# Nanobody substitutions against a DUF1858 domain-containing protein

The target was a DUF1858 domain-containing protein.

Target sequence: MTVYYTIMGYFPVLRRKMDAEFKRVGFKNIKEKRWFLNKVLGKAPYLSNMSIMEMERVISELQKYNNVSEIE

Starting nanobody, numbered sequentially along the chain: EVQLVESGGGVVQPGRSLRLSCAASGFTLSEHVIHWVRQAPGKGLEWIGNIWLGGGTLYNPSLKSLVTISRDDSTNTLYLQMNSLRAEDTAIYYCARVGDSGYTFGYWGKGTLVTVSS

In silico complex, binder last:
């Protein structure tokens, strides 16, 4: 059985990556995550409603940090 | 303007390795998430993996042990290393960037054909 990934099929993999990055940096609750979404995107969409580009941007920004305390 | 040009495809025997290149112009690779995707004859697109701004990579779980993506920032070039090639790896291989809509790949090369044949 061949599995075909579309850009939408990429979504579950990308979502797991974003969740892992939030955890690695030390975000503890949804309030902190939504603050960061607003900082990066100018808005705080529900995680289930994020576009691929929005998730890629948020992950890319998270990758600049090792700890949430580094973020102004 | 944004351009992506794939190269390095050709006919290769099963079990061999092949490295594909993607030369980018009009933008800096290290400022974007760049993807490798492929399309086998008569099939839909298959996402292979990507490379992130800091050099981290993410792969399709079904291909993870067979491929490696890397980037050379000094030449603005992306690479796909493929090992242990099989007949089912025959496909046109593309490098791609998500388009301005944020939902589709909007920037593609013309692709490079890899044929795995004994």
């Amino acid at each position: 059985m061949t599995v075909y990934y579309t850009i939408m099929g990429y979504f579950p993999v990308l979502r797991r990556k974003m969740d892992a990055e939030f955890k690695r940096v030390g975000f503890k609750n949804i309030k902190e995550k939504r603050w960061f979404l607003n900082k990066v995107l100018g808005k705080a969409p529900y995680l289930s409603n994020m576009s691929i580009m929005e998730m890629e941007r948020v992950i890319s920004e998270l990758q600049k940090y090792n700890n949430v305390s580094e973020i102004e | 303007e944004v351009q992506l040009v794939e190269s390095g495809g050709g006919v290769v025997q099963p079990g061999r390795s092949l490295r594909l290149s993607c030369a980018a112009s009009g933008f800096t690779l290290s400022e974007h998430v760049i993807h490798w995707v492929r399309q086998a004859p008569g099939k839909g697109l298959e996402w292979i993996g990507n490379i992130w701004l800091g050099g981290g990579t993410l792969y399709n779980p079904s291909l993870k042990s067979l491929v490696t993506i890397s980037r050379d920032d000094s030449t603005n070039t992306l690479y796909l290393q493929m090992n242990s090639l099989r007949a089912e790896d025959t496909a046109i291989y593309y490098c791609a960037r998500v388009g301005d809509s944020g939902y589709t790949f909007g920037y593609w090369g013309k692709g490079t054909l890899v044929t795995v044949s004994s």

Every structure here was predicted, and every binding outcome was computed from those models rather than measured.

## The CDR loops against the target helices

The first mutant carried W52->F in CDR2, where the tryptophan lay against target L14, E56 and I59. The predicted effect was positive, and this became the reference, the design on which the next mutants were built and judged. F52 kept all three contacts and added target Q63, so the smaller ring probably fitted better between the helices.

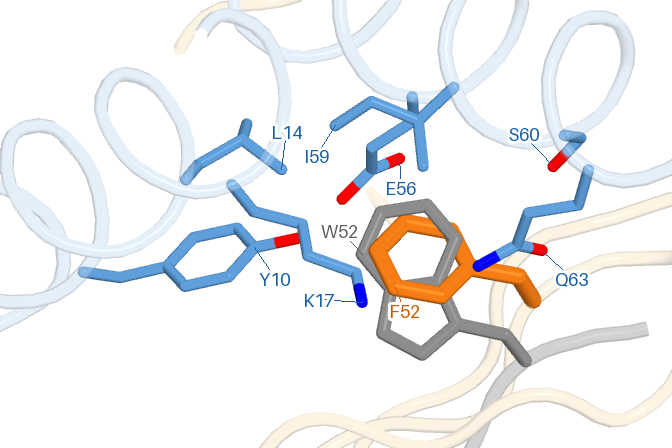
W52->F beside target L14, E56, I59 and Q63, with the old side chain gray, the new one orange and target residues blue. Only one of the repeated predictions is pictured each time, with dashes for its possible hydrogen bonds; the discussion ignores those that don't recur across predictions.

In CDR3, Y103->L replaced a tyrosine that rested on target S51. The mutant scored below the reference. Leucine only grazed target I52, and binder G102 lost its backbone hydrogen bond to that residue. A branched, purely hydrophobic side chain may have seated the loop poorly at this polar spot.

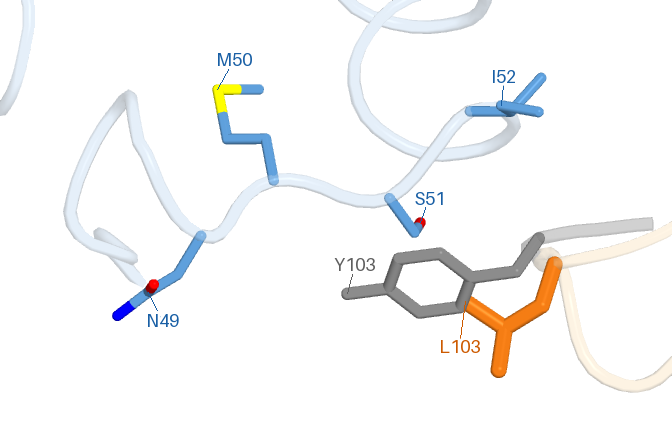
Y103->L near target N49, M50, S51 and I52.

V33->K/F105->W changed a CDR1 valine touching target E56 and a CDR3 phenylalanine touching target I7. The pair was predicted to be severely damaging. The nanobody could not be placed reliably, leaving no contacts to interpret. Lysine might have paired with the glutamate, but either larger side chain could have crowded the interface.

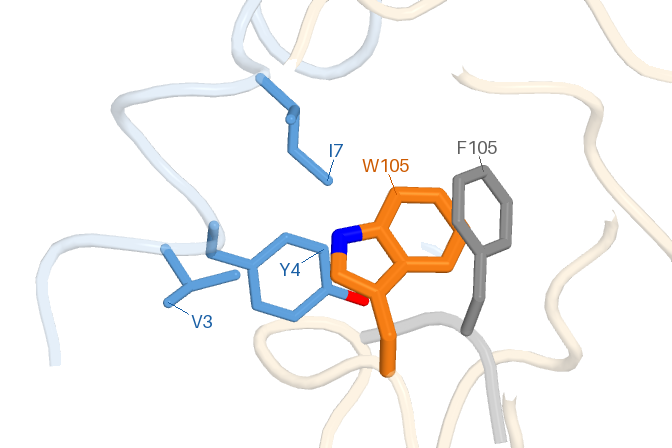
F105->W with target V3, Y4 and I7.

L58->G removed a CDR2 side chain that covered target V13, L14 and K17. This came out behind in the prediction. Glycine made no lasting contact, and although binder F52 now reached target K17, that apparently did not make up for uncovering the hydrophobic patch.

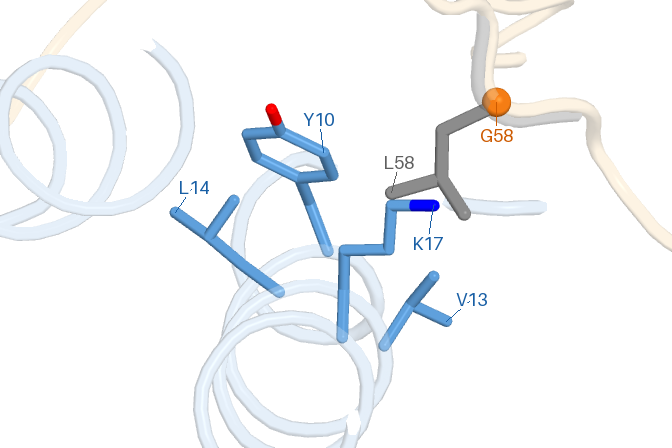
L58->G facing target Y10, V13, L14 and K17.

Next came N50->R/F105->L. Binder N50 had hydrogen-bonded to target Y10, while F105 had leaned on target I7. The mutant scored far below the reference and gave no trustworthy pose. Arginine may have been too long for the space beside Y10, though its effect could not be separated from the leucine's.

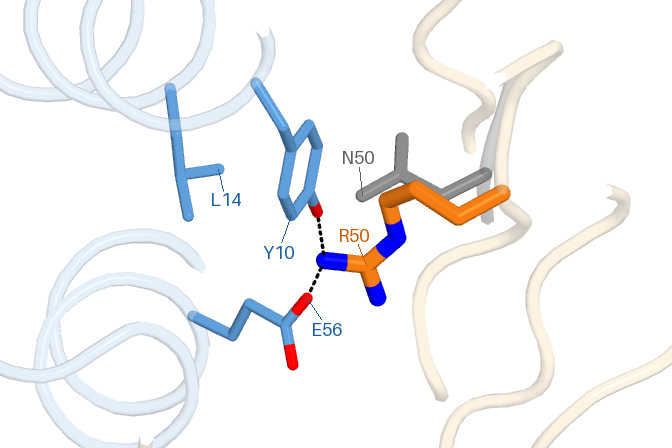
N50->R next to target Y10, L14 and E56.

F52->R put a charged side chain in place of the ring contacting target L14, E56, I59 and Q63. The predicted effect was strongly negative, and no convincing complex emerged. Despite the nearby glutamate, this site seemed to need a compact nonpolar surface against its leucine and isoleucine.

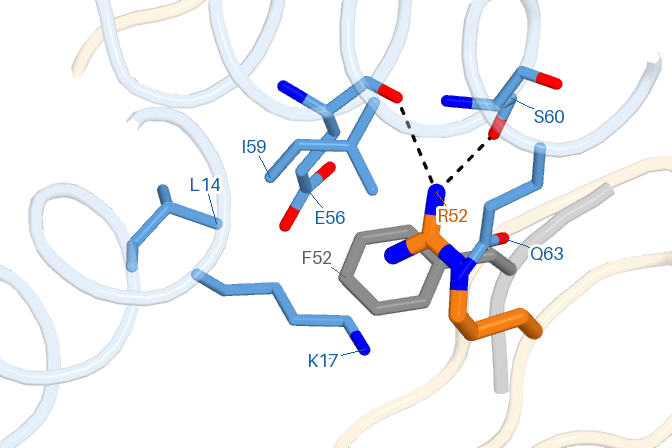
F52->R among target L14, K17, E56, I59, S60 and Q63.

## CDR3 and the target's N-terminal segment

Y103->N/G106->E altered the tyrosine on target S51 and a glycine with no consistent partner. Together they were predicted to improve binding, and both joined F52 in the reference. The pose shifted: N103 kept the S51 contact and hydrogen-bonded to the backbone of target I52, E106 met target Y4, and binder F105 gained target Y10. A short amide suits an exposed backbone group, but either substitution, or the shift itself, could have supplied the gain.

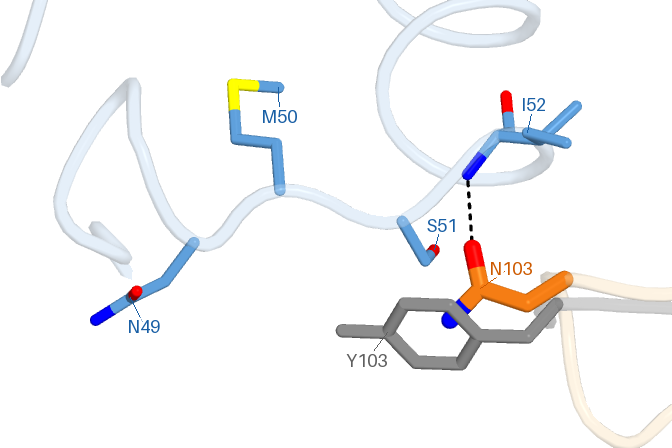
Y103->N alongside target N49, M50, S51 and I52.

G102->A/F105->L involved a glycine whose backbone hydrogen-bonded to those of target I52 and M53, and the ring lying on target I7 and Y10. The mutant came out far behind in the prediction. A102 merely brushed target S51 and I52, and L105 sat on target Y5. Binder N103 traded its packing on S51 for I52, while binder L53 lost its backbone hydrogen bond to target S60. Even a methyl group may have obstructed the close backbone pairing, although losing the ring could also have contributed.

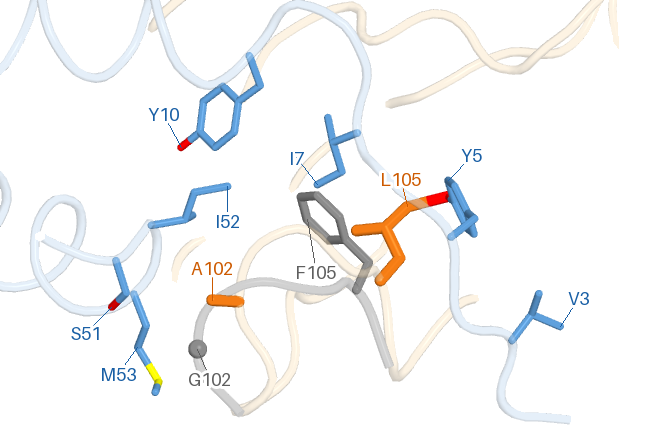
G102->A/F105->L with target Y5, I7, Y10, S51, I52 and M53.

T104->G/F105->I exchanged the same ring and removed a threonine that touched target Y4. This was predicted to impair binding. G104 made only glancing contact with target Y4 and Y5, and I105 settled on Y5. Binder N103 lost both its packing on target S51 and its bond to target I52, and the bond from binder L53 to target S60 also went. Both aliphatic replacements at 105 had thus left I7 and Y10, hinting that the ring helped hold CDR3 in register.

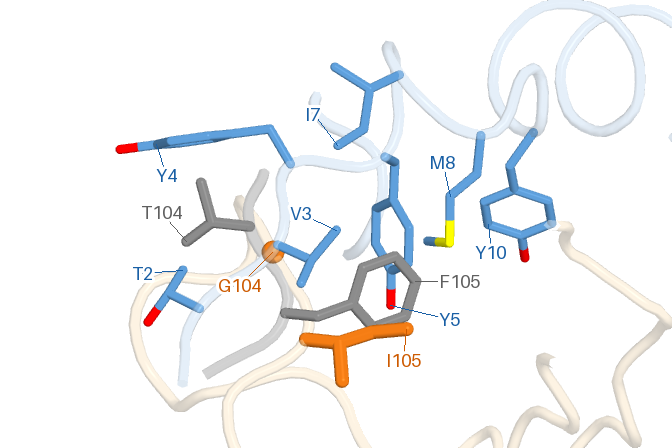
T104->G/F105->I near target Y4, Y5, I7 and Y10.

## In and around the CDR contact surface

I34->V shortened a CDR1 residue with no regular target contact. It was predicted to be tolerated, scoring about level with the reference, and was not carried forward. V34 likewise stayed off the target. The hydrogen bond from binder N50 to target Y10 disappeared, suggesting that this bond alone was worth little.

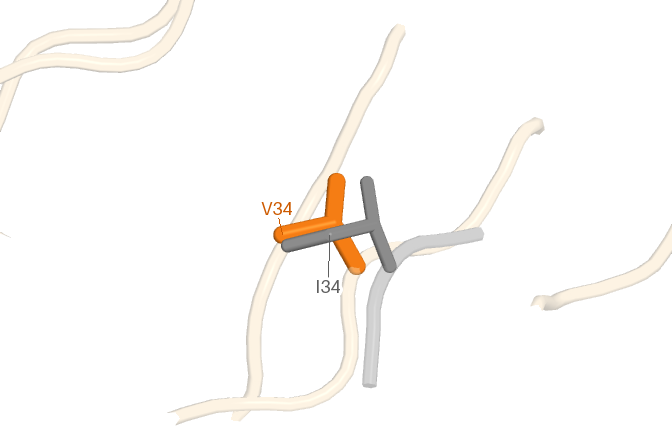
I34->V, with no target residue close enough to be drawn.

F52->Y/G102->L added a hydroxyl to the ring contacting target L14, K17, E56, I59 and Q63, and a side chain to the glycine paired with target I52 and M53. The predicted effect was sharply negative, and the model found no dependable arrangement. Bulk at 102 was a plausible cause, consistent with the alanine mutant, but burying the hydroxyl might have been costly too.

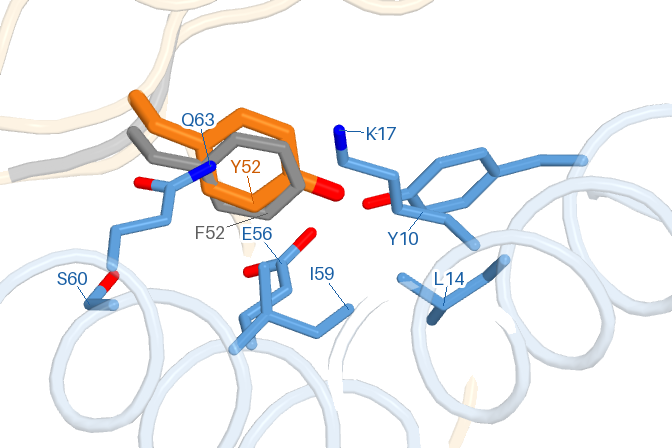
F52->Y amid target L14, K17, E56, I59 and Q63.

In L53->I/E106->I, the original leucine touched target S60 and bonded to it through its backbone, while the glutamate lay on target Y4. This mutant scored below the reference. Each isoleucine kept the packing partner, but the hydrogen bond was lost, as were the contacts of binder N103 with target S51 and binder F105 with target Y10. Branching close to the backbone may have nudged one or both loops out of position.

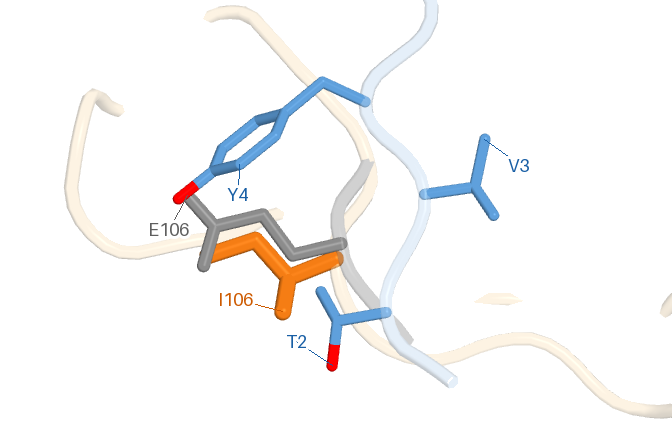
E106->I beside target T2, V3 and Y4.

V98->P/T104->G replaced two CDR3 residues, which contacted target M53 and Y4 respectively. It was predicted to impair binding greatly. P98 left M53 and scarcely reached target E56, G104 had no stable partner, and binder G102 lost its backbone bond to target I52. Restricting the backbone at one point while loosening it at another probably reshaped the loop.

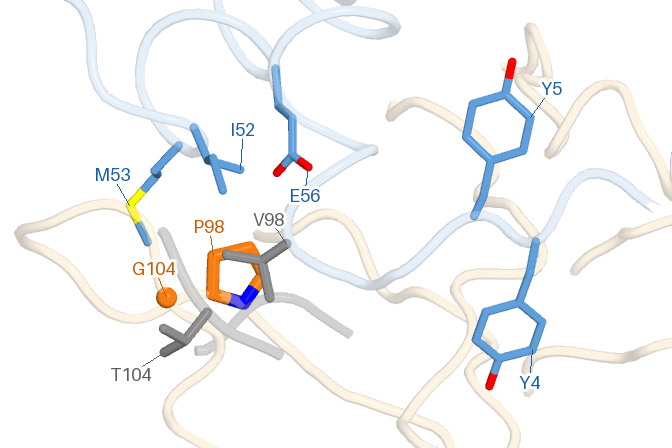
V98->P/T104->G with target Y4, Y5, I52, M53 and E56.

N50->F swapped the asparagine bonded to target Y10 for an aromatic ring. The mutant fell far behind in the prediction, with no credible binding pose. Since the hydrogen bond had seemed dispensable in I34->V, crowding was the likelier explanation, and one that also fitted the arginine tried here.

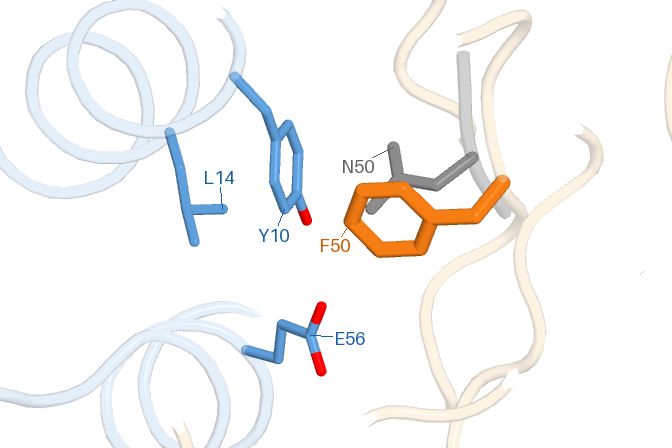
N50->F against target Y10, L14 and E56.

## The rim of the interface

L29->I/S101->D changed one residue in CDR1 and one in CDR3, neither in sustained contact with the target. The pair was predicted to be advantageous, and both entered the reference. Neither I29 nor D101 made a steady contact, so direct interactions did not explain the gain. An effect on loop shape or overall charge was possible.

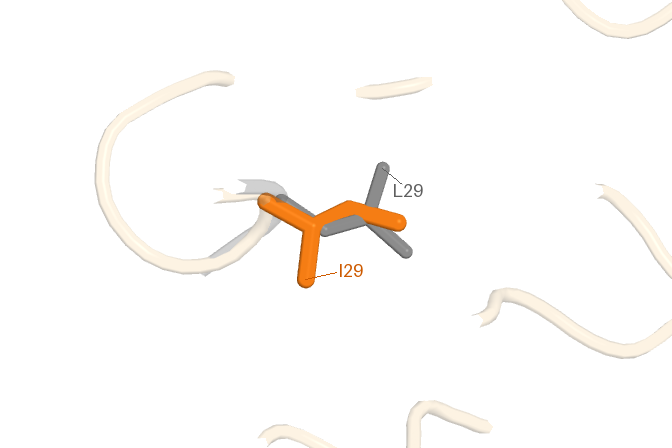
L29->I, with no target residue within drawing distance.

L53->Q replaced the leucine that lay against target S60 and bonded to it through the backbone. The predicted effect was negative. Glutamine still touched and hydrogen-bonded to S60, though no longer through its backbone. Across the interface, binder L45 moved from target V3 to Y5, binder E106 regained a lapsed contact with target Y4, and binder W108 bonded to the backbone of V3. These additions may have reflected a less favorable seating, but the contacts gave no clear reason for the decline.

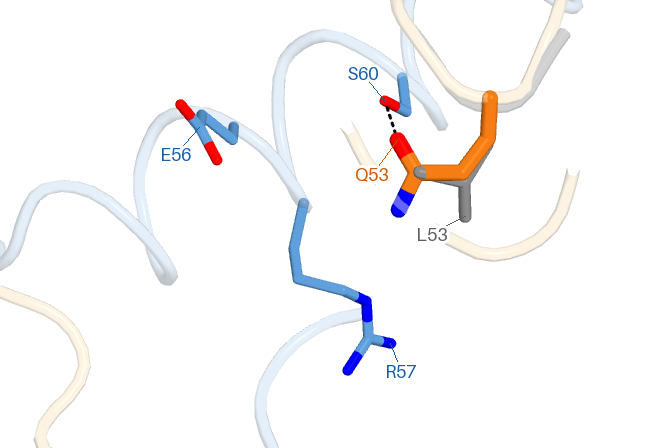
L53->Q near target E56, R57 and S60.

## The whole interface

The best design carried L29->I/W52->F/S101->D/Y103->N/G106->E. It scored far above the starting nanobody, and its interface was predicted with moderate confidence.

Its sequence was: EVQLVESGGGVVQPGRSLRLSCAASGFTISEHVIHWVRQAPGKGLEWIGNIFLGGGTLYNPSLKSLVTISRDDSTNTLYLQMNSLRAEDTAIYYCARVGDDGNTFEYWGKGTLVTVSS

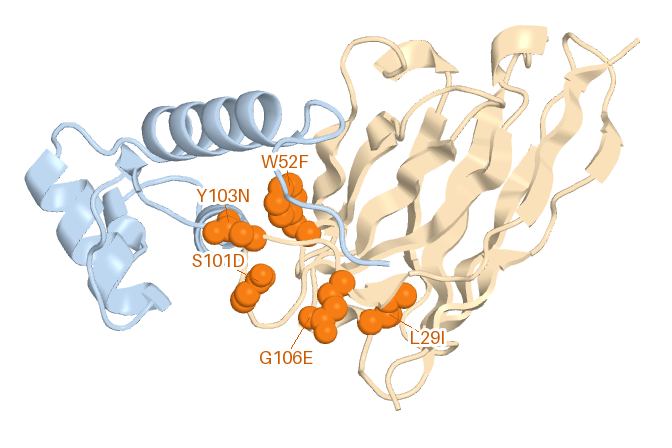
The final complex, with the target pale blue, the binder pale orange and the side chains that differ from the start as orange spheres.

On the target's helices, the predictions favored hydrophobic cover: phenylalanine at binder position 52, ahead of tryptophan and far ahead of arginine, and leucine at 58 over target V13, L14 and K17. They also favored leucine at 53, with its backbone bonded to target S60, and compact residues at 33 and 50. Binder H35, never varied, hydrogen-bonded to target E56. The unchanged framework residues V37, L45, W47, P61 and W108 together covered target M1, V3, M8, Y10 and V13.

In CDR3, the favored arrangement had valine at 98 on target M53, glycine at 102 pairing with the backbone of target I52 and M53, a small polar asparagine at 103, and phenylalanine at 105 on target Y10. In the final model, N103 and F105 also paired with the backbones of target Y5 and V3. Most of these preferences rested on double mutants, as did those for binder I29, D101 and E106, none of which held a steady contact in that model.

The predictions argued against bulk at binder positions 50 and 102, positive charge at 52, stripping the side chain from 58, and combinations that replaced F105 or brought proline or new glycines into CDR3.